# A minibinder against a putative pre-16S rRNA nuclease

The binder covered a patch of strands and loops on a putative pre-16S rRNA nuclease from Bdellovibrionota, where proline, phenylalanine, leucine and tyrosine lay beside several acidic side chains. Nothing was measured at the bench: the structures were predicted, and each outcome was judged from a computed score for the interface.

Target sequence: MESQFAHRAILAIDYGKKVTGLATYTPEVDPFPLLYGTIPYRSDSELADQIRSIAIDENIEIIVLGLPLLTDGQESKMTKIVRVFAQVLASHLGEDRTIYLQDETLTSYEARERMKNSPSFNFKVDENKVDSVAAAIILEDFMQAGFREKLCKY

Starting binder, 72 residues: MTPDEQLEALPPDRRRTVRRTVFYGEQWLGNSAGQRAALKAFFRKIPADDRRLILALVAQRAGPEVARQLAQ

The two are predicted to dock like this:
């Protein structure tokens, strides 16, 4: 675990236009990433408000928002949608929390593959958990020094 | 007081720890053996009064067998 994140609570977000997945982890405190459920989508503002409430309840210092890029690293329409959401989220969270954008290319695919290959999931995809498992993968990649972009304030 | 009422009466930091640990317990059946071992080690570091409350809540929400396994 990177010492720069020790004891600093992280919330990873797998933004979706239907459902958003969440996972949390505090390095050196938590035993492993906690799958924190999902939020049904209604609007960016309502989603950001719910994330703000969770961040307060869980003492989150670091937000990791998955950024879906194409496999060649170029931006897609979904990338742009997530960047717009990132600005809405930043406006709701204020200065107390740092937001990073983390490459999540094929993260939903990887989440499904983990379930298919796991005795814990009886080798089946549990569709109710795909989005929170994807958020956990985003969080793991962030901690392993994957691609990171710090969100600039306006 | 009920276990839920006891949870709400805790100071914020203890309430957060208890709530998070119960949430891990609710996920017990989907966890690997390694995750279960790590969670048990984490659980043993929690003060005894809070451990009792966690086990009561896990028993209510995930079943008494999960609570028993967590406590082993």
């Amino acid at each position: 675990m990177e010492s720069q994140f020790a004891h600093r609570a992280i919330l990873a977000i797998d933004y979706g236009k239907k459902v958003t997945g969440l996972a949390t982890y505090t390095p050196e405190v938590d035993p492993f990433p906690l799958l924190y459920g999902t939020i049904p989508y209604r609007s960016d503002s309502e989603l950001a408000d719910q994330i703000r409430s969770i961040a307060i309840d869980e003492n989150i210092e670091i937000i990791v928002l998955g950024l879906p890029l194409l496999t060649d690293g170029q931006e897609s329409k979904m990338t742009k949608i997530v960047r717009v959401f990132a600005q809405v989220l930043a406006s709701h969270l204020g200065e107390d929390r740092t937001i990073y954008l983390q490459d999540e290319t094929l993260t939903s695919y990887e989440a499904r593959e983990r379930m298919k290959n796991s005795p814990s999931f009886n080798f089946k995809v549990d569709e109710n958990k795909v989005d929170s498992v994807a958020a956990a993968i985003i969080l793991e990649d962030f901690m392993q020094a994957g691609f990171r972009e710090k969100l600039c304030k306006y | 007081m009920t276990p839920d009422e006891q949870l709400e009466a805790l100071p914020p930091d203890r309430r957060r720890t208890v709530r998070r640990t119960v949430f891990y317990g609710e996920q017990w059946l989907g966890n690997s053996a390694g995750q279960r071992a790590a969670l048990k080690a984490f659980f043993r570091k929690i003060p005894a009064d809070d451990r009792r409350l966690i086990l009561a809540l896990v028993a209510q929400r995930a079943g008494p067998e999960v609570a028993r396994q967590l406590a082993q």

The binder's second helix made most of the contacts, joined by the following loop and the third helix. Each design was built on and compared with the baseline, the best sequence up to that point.

## Helices 2 and 3 against the hydrophobic patch

Mutating the binder's phenylalanine 23 to arginine was predicted to stabilize the complex, and this design became the baseline. Both side chains rested against target Leu34 and Tyr36, which arginine can do with its hydrocarbon stem. Binder Arg16 also reached target Asn59, while binder Arg19 lost its salt bridge to target Glu58. A flexible chain may have fitted better than a rigid ring, though the contacts did not establish why.

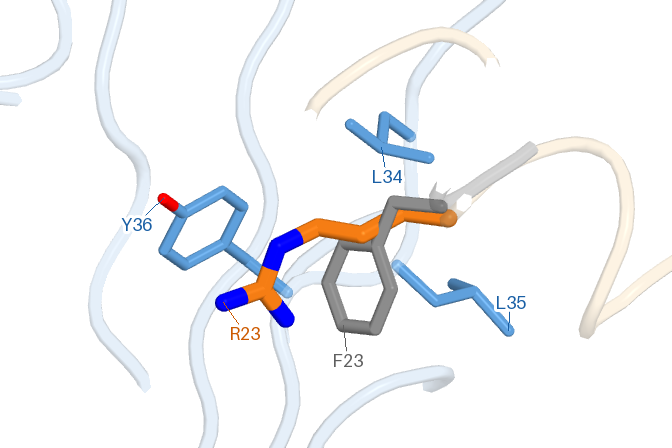
Phenylalanine 23 to arginine beside target Leu34, Leu35 and Tyr36, with the old side chain gray, the new one orange and target residues blue. Here and below, any dashes link polar atoms that lie close in one sampled model; a bond that most other predictions lack is treated as absent in the text.

With glutamine 35 to leucine and leucine 39 to valine together in helix 3, the modelled interface deteriorated. Position 35 stayed against target Phe32, and Val39 met that ring where Leu39 had only grazed it. Binder Phe42 gained target Val29, but binder Arg20 lost its close packing with target Glu58. Extra hydrophobic contact was evidently not enough.

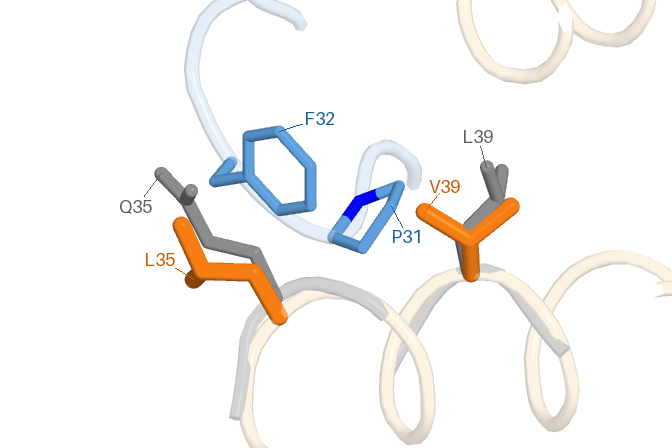
Leucine 39 to valine and glutamine 35 to leucine, with target Pro31 and Phe32.

Glutamine 27 to arginine was predicted to diminish binding. The hydrogen bond to the backbone of target Leu35 survived, but the snug contact with that residue went, as did the one between binder Arg20 and target Leu34. The shorter, neutral glutamine probably sat more closely along this strand.

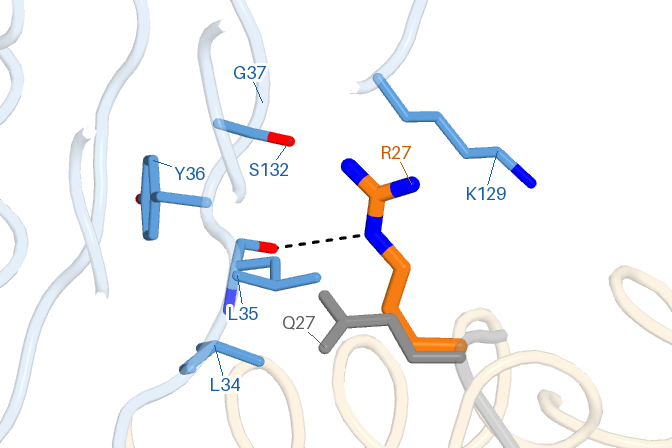
Glutamine 27 to arginine among target Leu34, Leu35, Tyr36, Gly37, Lys129 and Ser132.

The next design, leucine 39 to glutamate, was far inferior by the score. Either residue merely brushed target Pro31 and Phe32, and binder Arg20 again drew back from target Glu58. Such small differences hardly explained the drop. Leucine may have supported the binder's own fold, or a charge may have been costly beside these nonpolar rings.

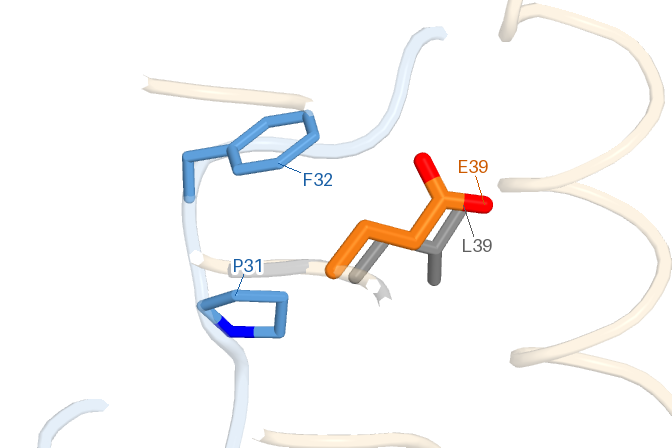
Leucine 39 to glutamate near target Pro31 and Phe32.

Changing arginine 23 to leucine was predicted to be harmless but no advance, so arginine stayed. Leucine covered the same target pair, Leu34 and Tyr36, suggesting that a positive charge was not required. Binder Arg16 traded its links to target Asp57 and Asn59 for a backbone hydrogen bond and a salt bridge with Glu58.

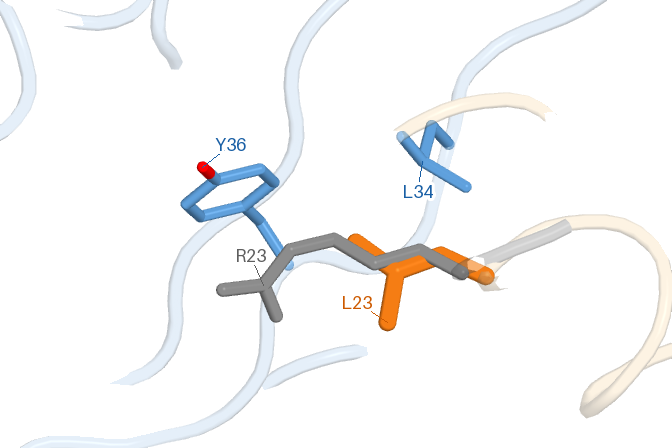
Arginine 23 to leucine against target Leu34 and Tyr36.

## The binder's loop and the target's acidic edge

Leucine 29 to aspartate, combined with asparagine 31 to threonine, was predicted to boost binding, and both mutations joined the baseline. Position 29 remained at the fringe of target Ser120. Thr31, like the asparagine, lay against target Phe32 and made a backbone hydrogen bond to Ser120. The unchanged contacts left the gain unexplained. The pair may have steadied the loop, but neither could be credited alone.

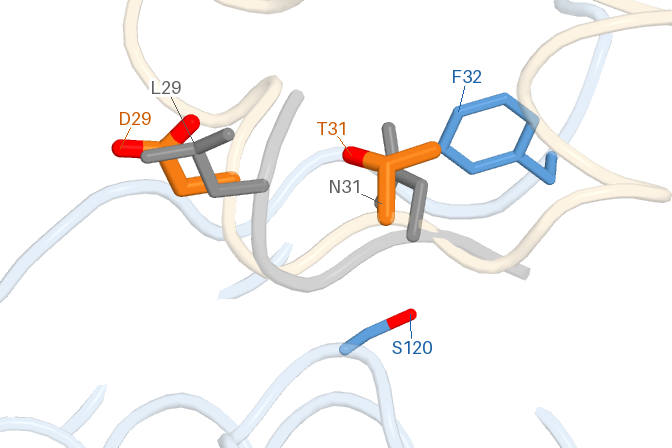
Asparagine 31 to threonine and leucine 29 to aspartate, with target Phe32 and Ser120.

A design carrying arginine 20 to tryptophan and serine 32 to leucine was predicted to destabilize the complex. Arg20 had hydrogen-bonded to target Thr24 and formed salt bridges with Asp30 and Glu58, whereas tryptophan only leaned on Thr24, Leu34 and Glu58. Binder Leu32 touched target Arg114 but lacked the serine's backbone hydrogen bond to Ser120. Binder Arg16 and Arg19 picked up salt bridges to target Asp30 and Glu58, respectively, apparently without making up the loss.

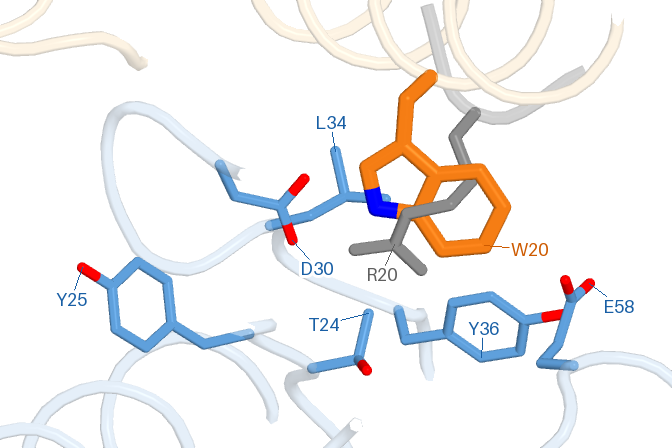
Arginine 20 to tryptophan amid target Thr24, Tyr25, Asp30, Leu34, Tyr36 and Glu58.

Arginine 20 to leucine, on its own, was predicted to be very harmful. Leucine settled against target Leu34 and Tyr36, giving up the hydrogen bond and both salt bridges. Binder Arg16 also lost its bond to target Asp57, and binder Thr31 left target Phe32. This acidic site seemed to need a long, positively charged hydrogen-bond donor.

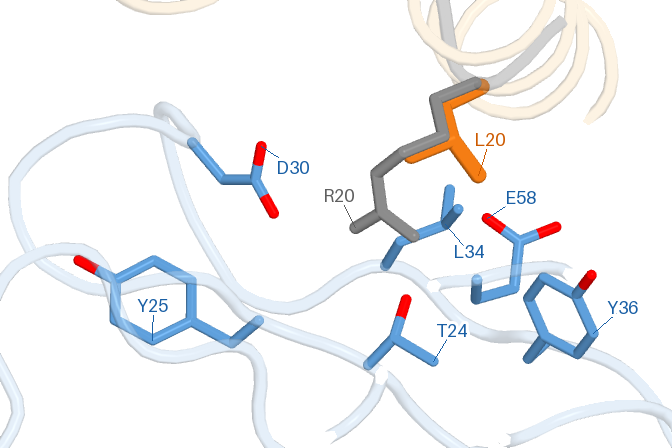
Arginine 20 to leucine amid target Thr24, Tyr25, Asp30, Leu34, Tyr36 and Glu58.

The score hardly moved for glycine 30 to serine with glutamine 35 to leucine, and the baseline stood. Ser30 gained contact with target Phe121 and a backbone hydrogen bond to Ser120, but binder Thr31 lost its own bond to Ser120, perhaps an even exchange. Binder Leu35 still met target Phe32. Its tolerance here hinted that Val39 had caused the trouble in the earlier pairing.

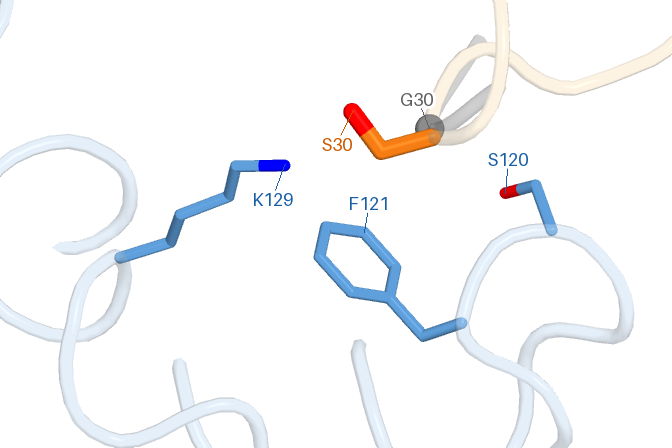
Glycine 30 to serine near target Ser120, Phe121 and Lys129.

## The strand and loop around target Phe32

The modelled interface deteriorated when arginine 23 was changed to isoleucine. Contact with target Leu34 and Tyr36 persisted, and binder Arg19 regained its salt bridge to Glu58, but binder Arg20 lost its hydrogen bond to target Thr24 and its packing with Glu58. Since leucine had been tolerated, shape was the likely cause: isoleucine branches next to the backbone and may have shifted the helix.

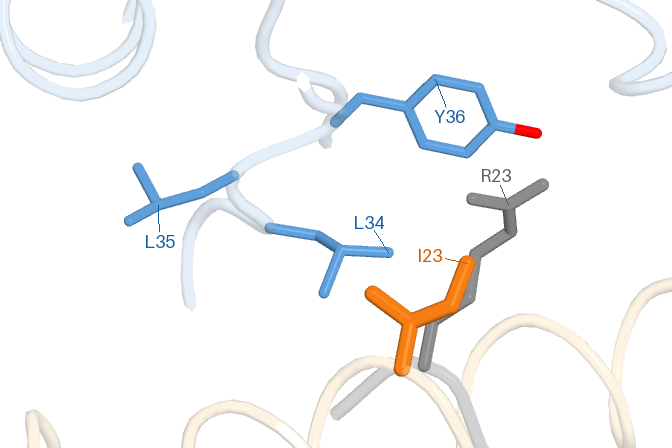
Arginine 23 to isoleucine beside target Leu34, Leu35 and Tyr36.

Glutamine 35 to glutamate plus phenylalanine 42 to histidine was predicted to be neutral and was not kept. Glu35 remained against target Phe32. His42 preserved a ring against target Pro31 and added a hydrogen bond to the backbone of Val29, with no net benefit for the pair.

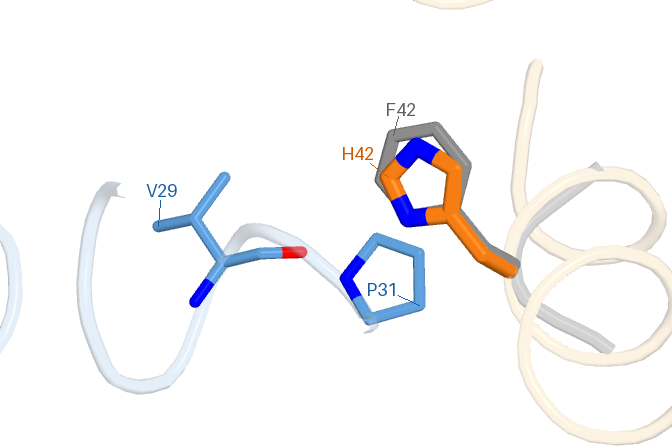
Phenylalanine 42 to histidine with target Val29 and Pro31.

Pairing tyrosine 24 to phenylalanine with glycine 30 to lysine gave a design inferior by the score. The ring still nestled among target Pro31, Phe32 and Leu34, but without a hydroxyl it lost the hydrogen bond to the Phe32 backbone. Binder Lys30 reached target Phe121, while binder Thr31 slipped off Phe32. Either the missing bond or the altered loop could have been responsible.

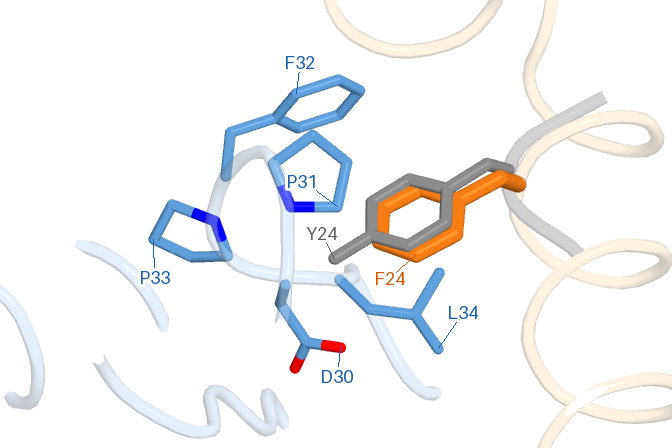
Tyrosine 24 to phenylalanine beside target Asp30, Pro31, Phe32, Pro33 and Leu34.

Shortening glutamine 35 to asparagine left predicted binding about the same, and glutamine was retained. Asparagine also touched target Phe32, as had every residue tried here, so this contact appeared to demand little specific chemistry.

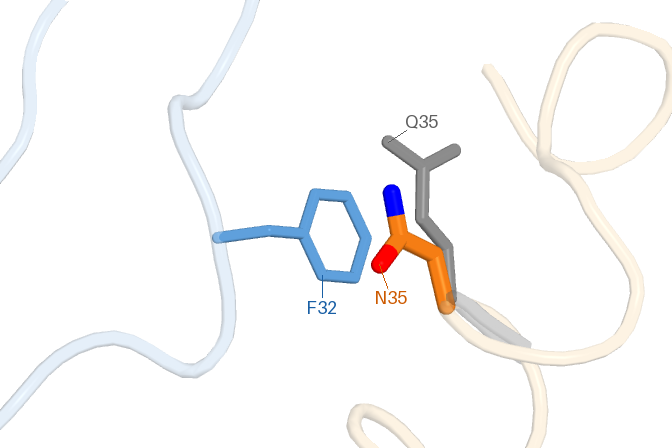
Glutamine 35 to asparagine next to target Phe32.

Tyrosine 24 to leucine together with phenylalanine 42 to valine was predicted to destabilize the complex severely. The binder could no longer be placed reliably, so no new contacts could be read. Both original rings had pressed on target Pro31, and aromatic faces pair well with proline. Losing that cover and the tyrosine's hydrogen bond was a plausible cause, though the two mutations could not be separated.

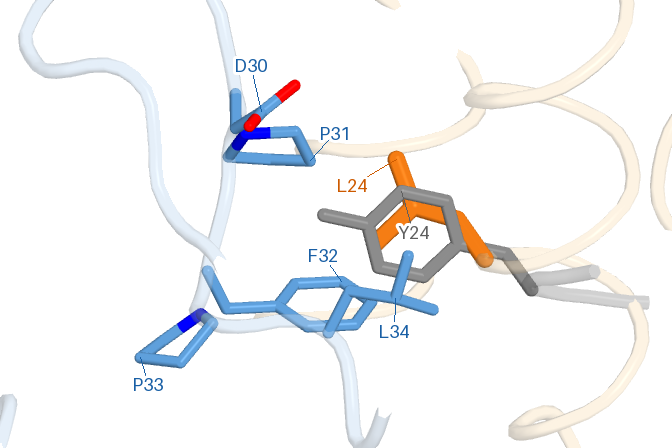
Tyrosine 24 to leucine with target Asp30, Pro31, Phe32, Pro33 and Leu34.

## Helix 4 and the margins of helix 2

Alanine 62 to valine was predicted to make little difference and was set aside. Neither residue, in the binder's fourth helix, made lasting contact with the target.

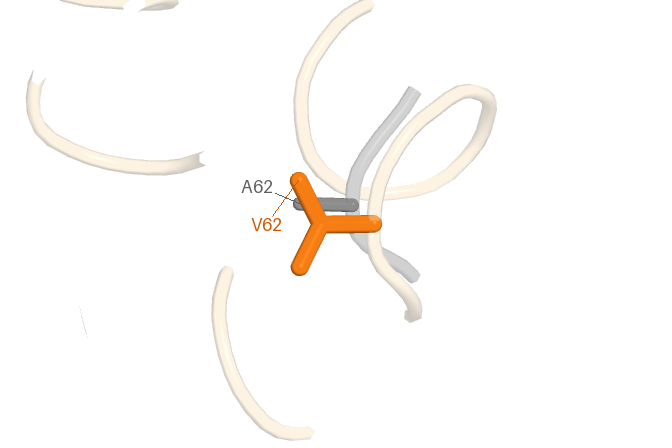
Alanine 62 to valine, with no target residue near enough to be drawn.

Arginine 16 to tyrosine with glutamine 27 to glutamate was predicted to be harmful. Tyr16 stayed against target Glu58 and Asn59, hydrogen-bonding to the backbone of Glu58 instead of Asp57. Glu27 gained a salt bridge to target Lys129 but lost the bond to the Leu35 backbone, plausibly because glutamate lacks glutamine's amide donor. Binder Arg20 also lost its packing with target Leu34 and Glu58.

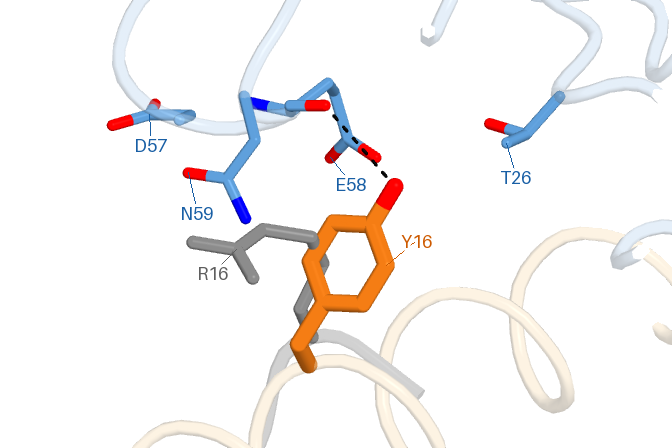
Arginine 16 to tyrosine near target Thr26, Asp57, Glu58 and Asn59.

## The interface as a whole

The best design carried phenylalanine 23 to arginine, leucine 29 to aspartate and asparagine 31 to threonine. It was far superior to the start by the score, and its interface was predicted with confidence.

Final binder: MTPDEQLEALPPDRRRTVRRTVRYGEQWDGTSAGQRAALKAFFRKIPADDRRLILALVAQRAGPEVARQLAQ

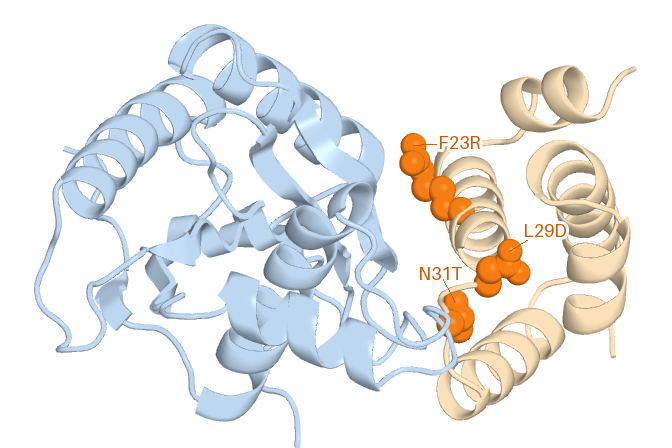
The final complex, with the target pale blue, the binder pale orange and the side chains that differ from the start as orange spheres.

The predictions favored a binder with arginine at position 20, linking target Thr24, Asp30 and Glu58, and with Arg16 nearby at the acidic edge. Over target Pro31 they favored rings at binder positions 24 and 42, preferably tyrosine at 24 for its hydrogen bond, although that evidence came from paired mutations. Binder position 23 suited arginine or leucine against target Leu34 and Tyr36, and position 27 suited glutamine along target Leu35. The binder's loop did best with Asp29 and Thr31 together, its backbone bonded to target Ser120, while position 35 was permissive.

The changes to avoid, by these predictions, were a hydrophobic residue at binder position 20, phenylalanine or isoleucine at 23, arginine at 27, removal of both rings at 24 and 42, and replacement of Leu39, especially by glutamate, even though it made so little contact with the target.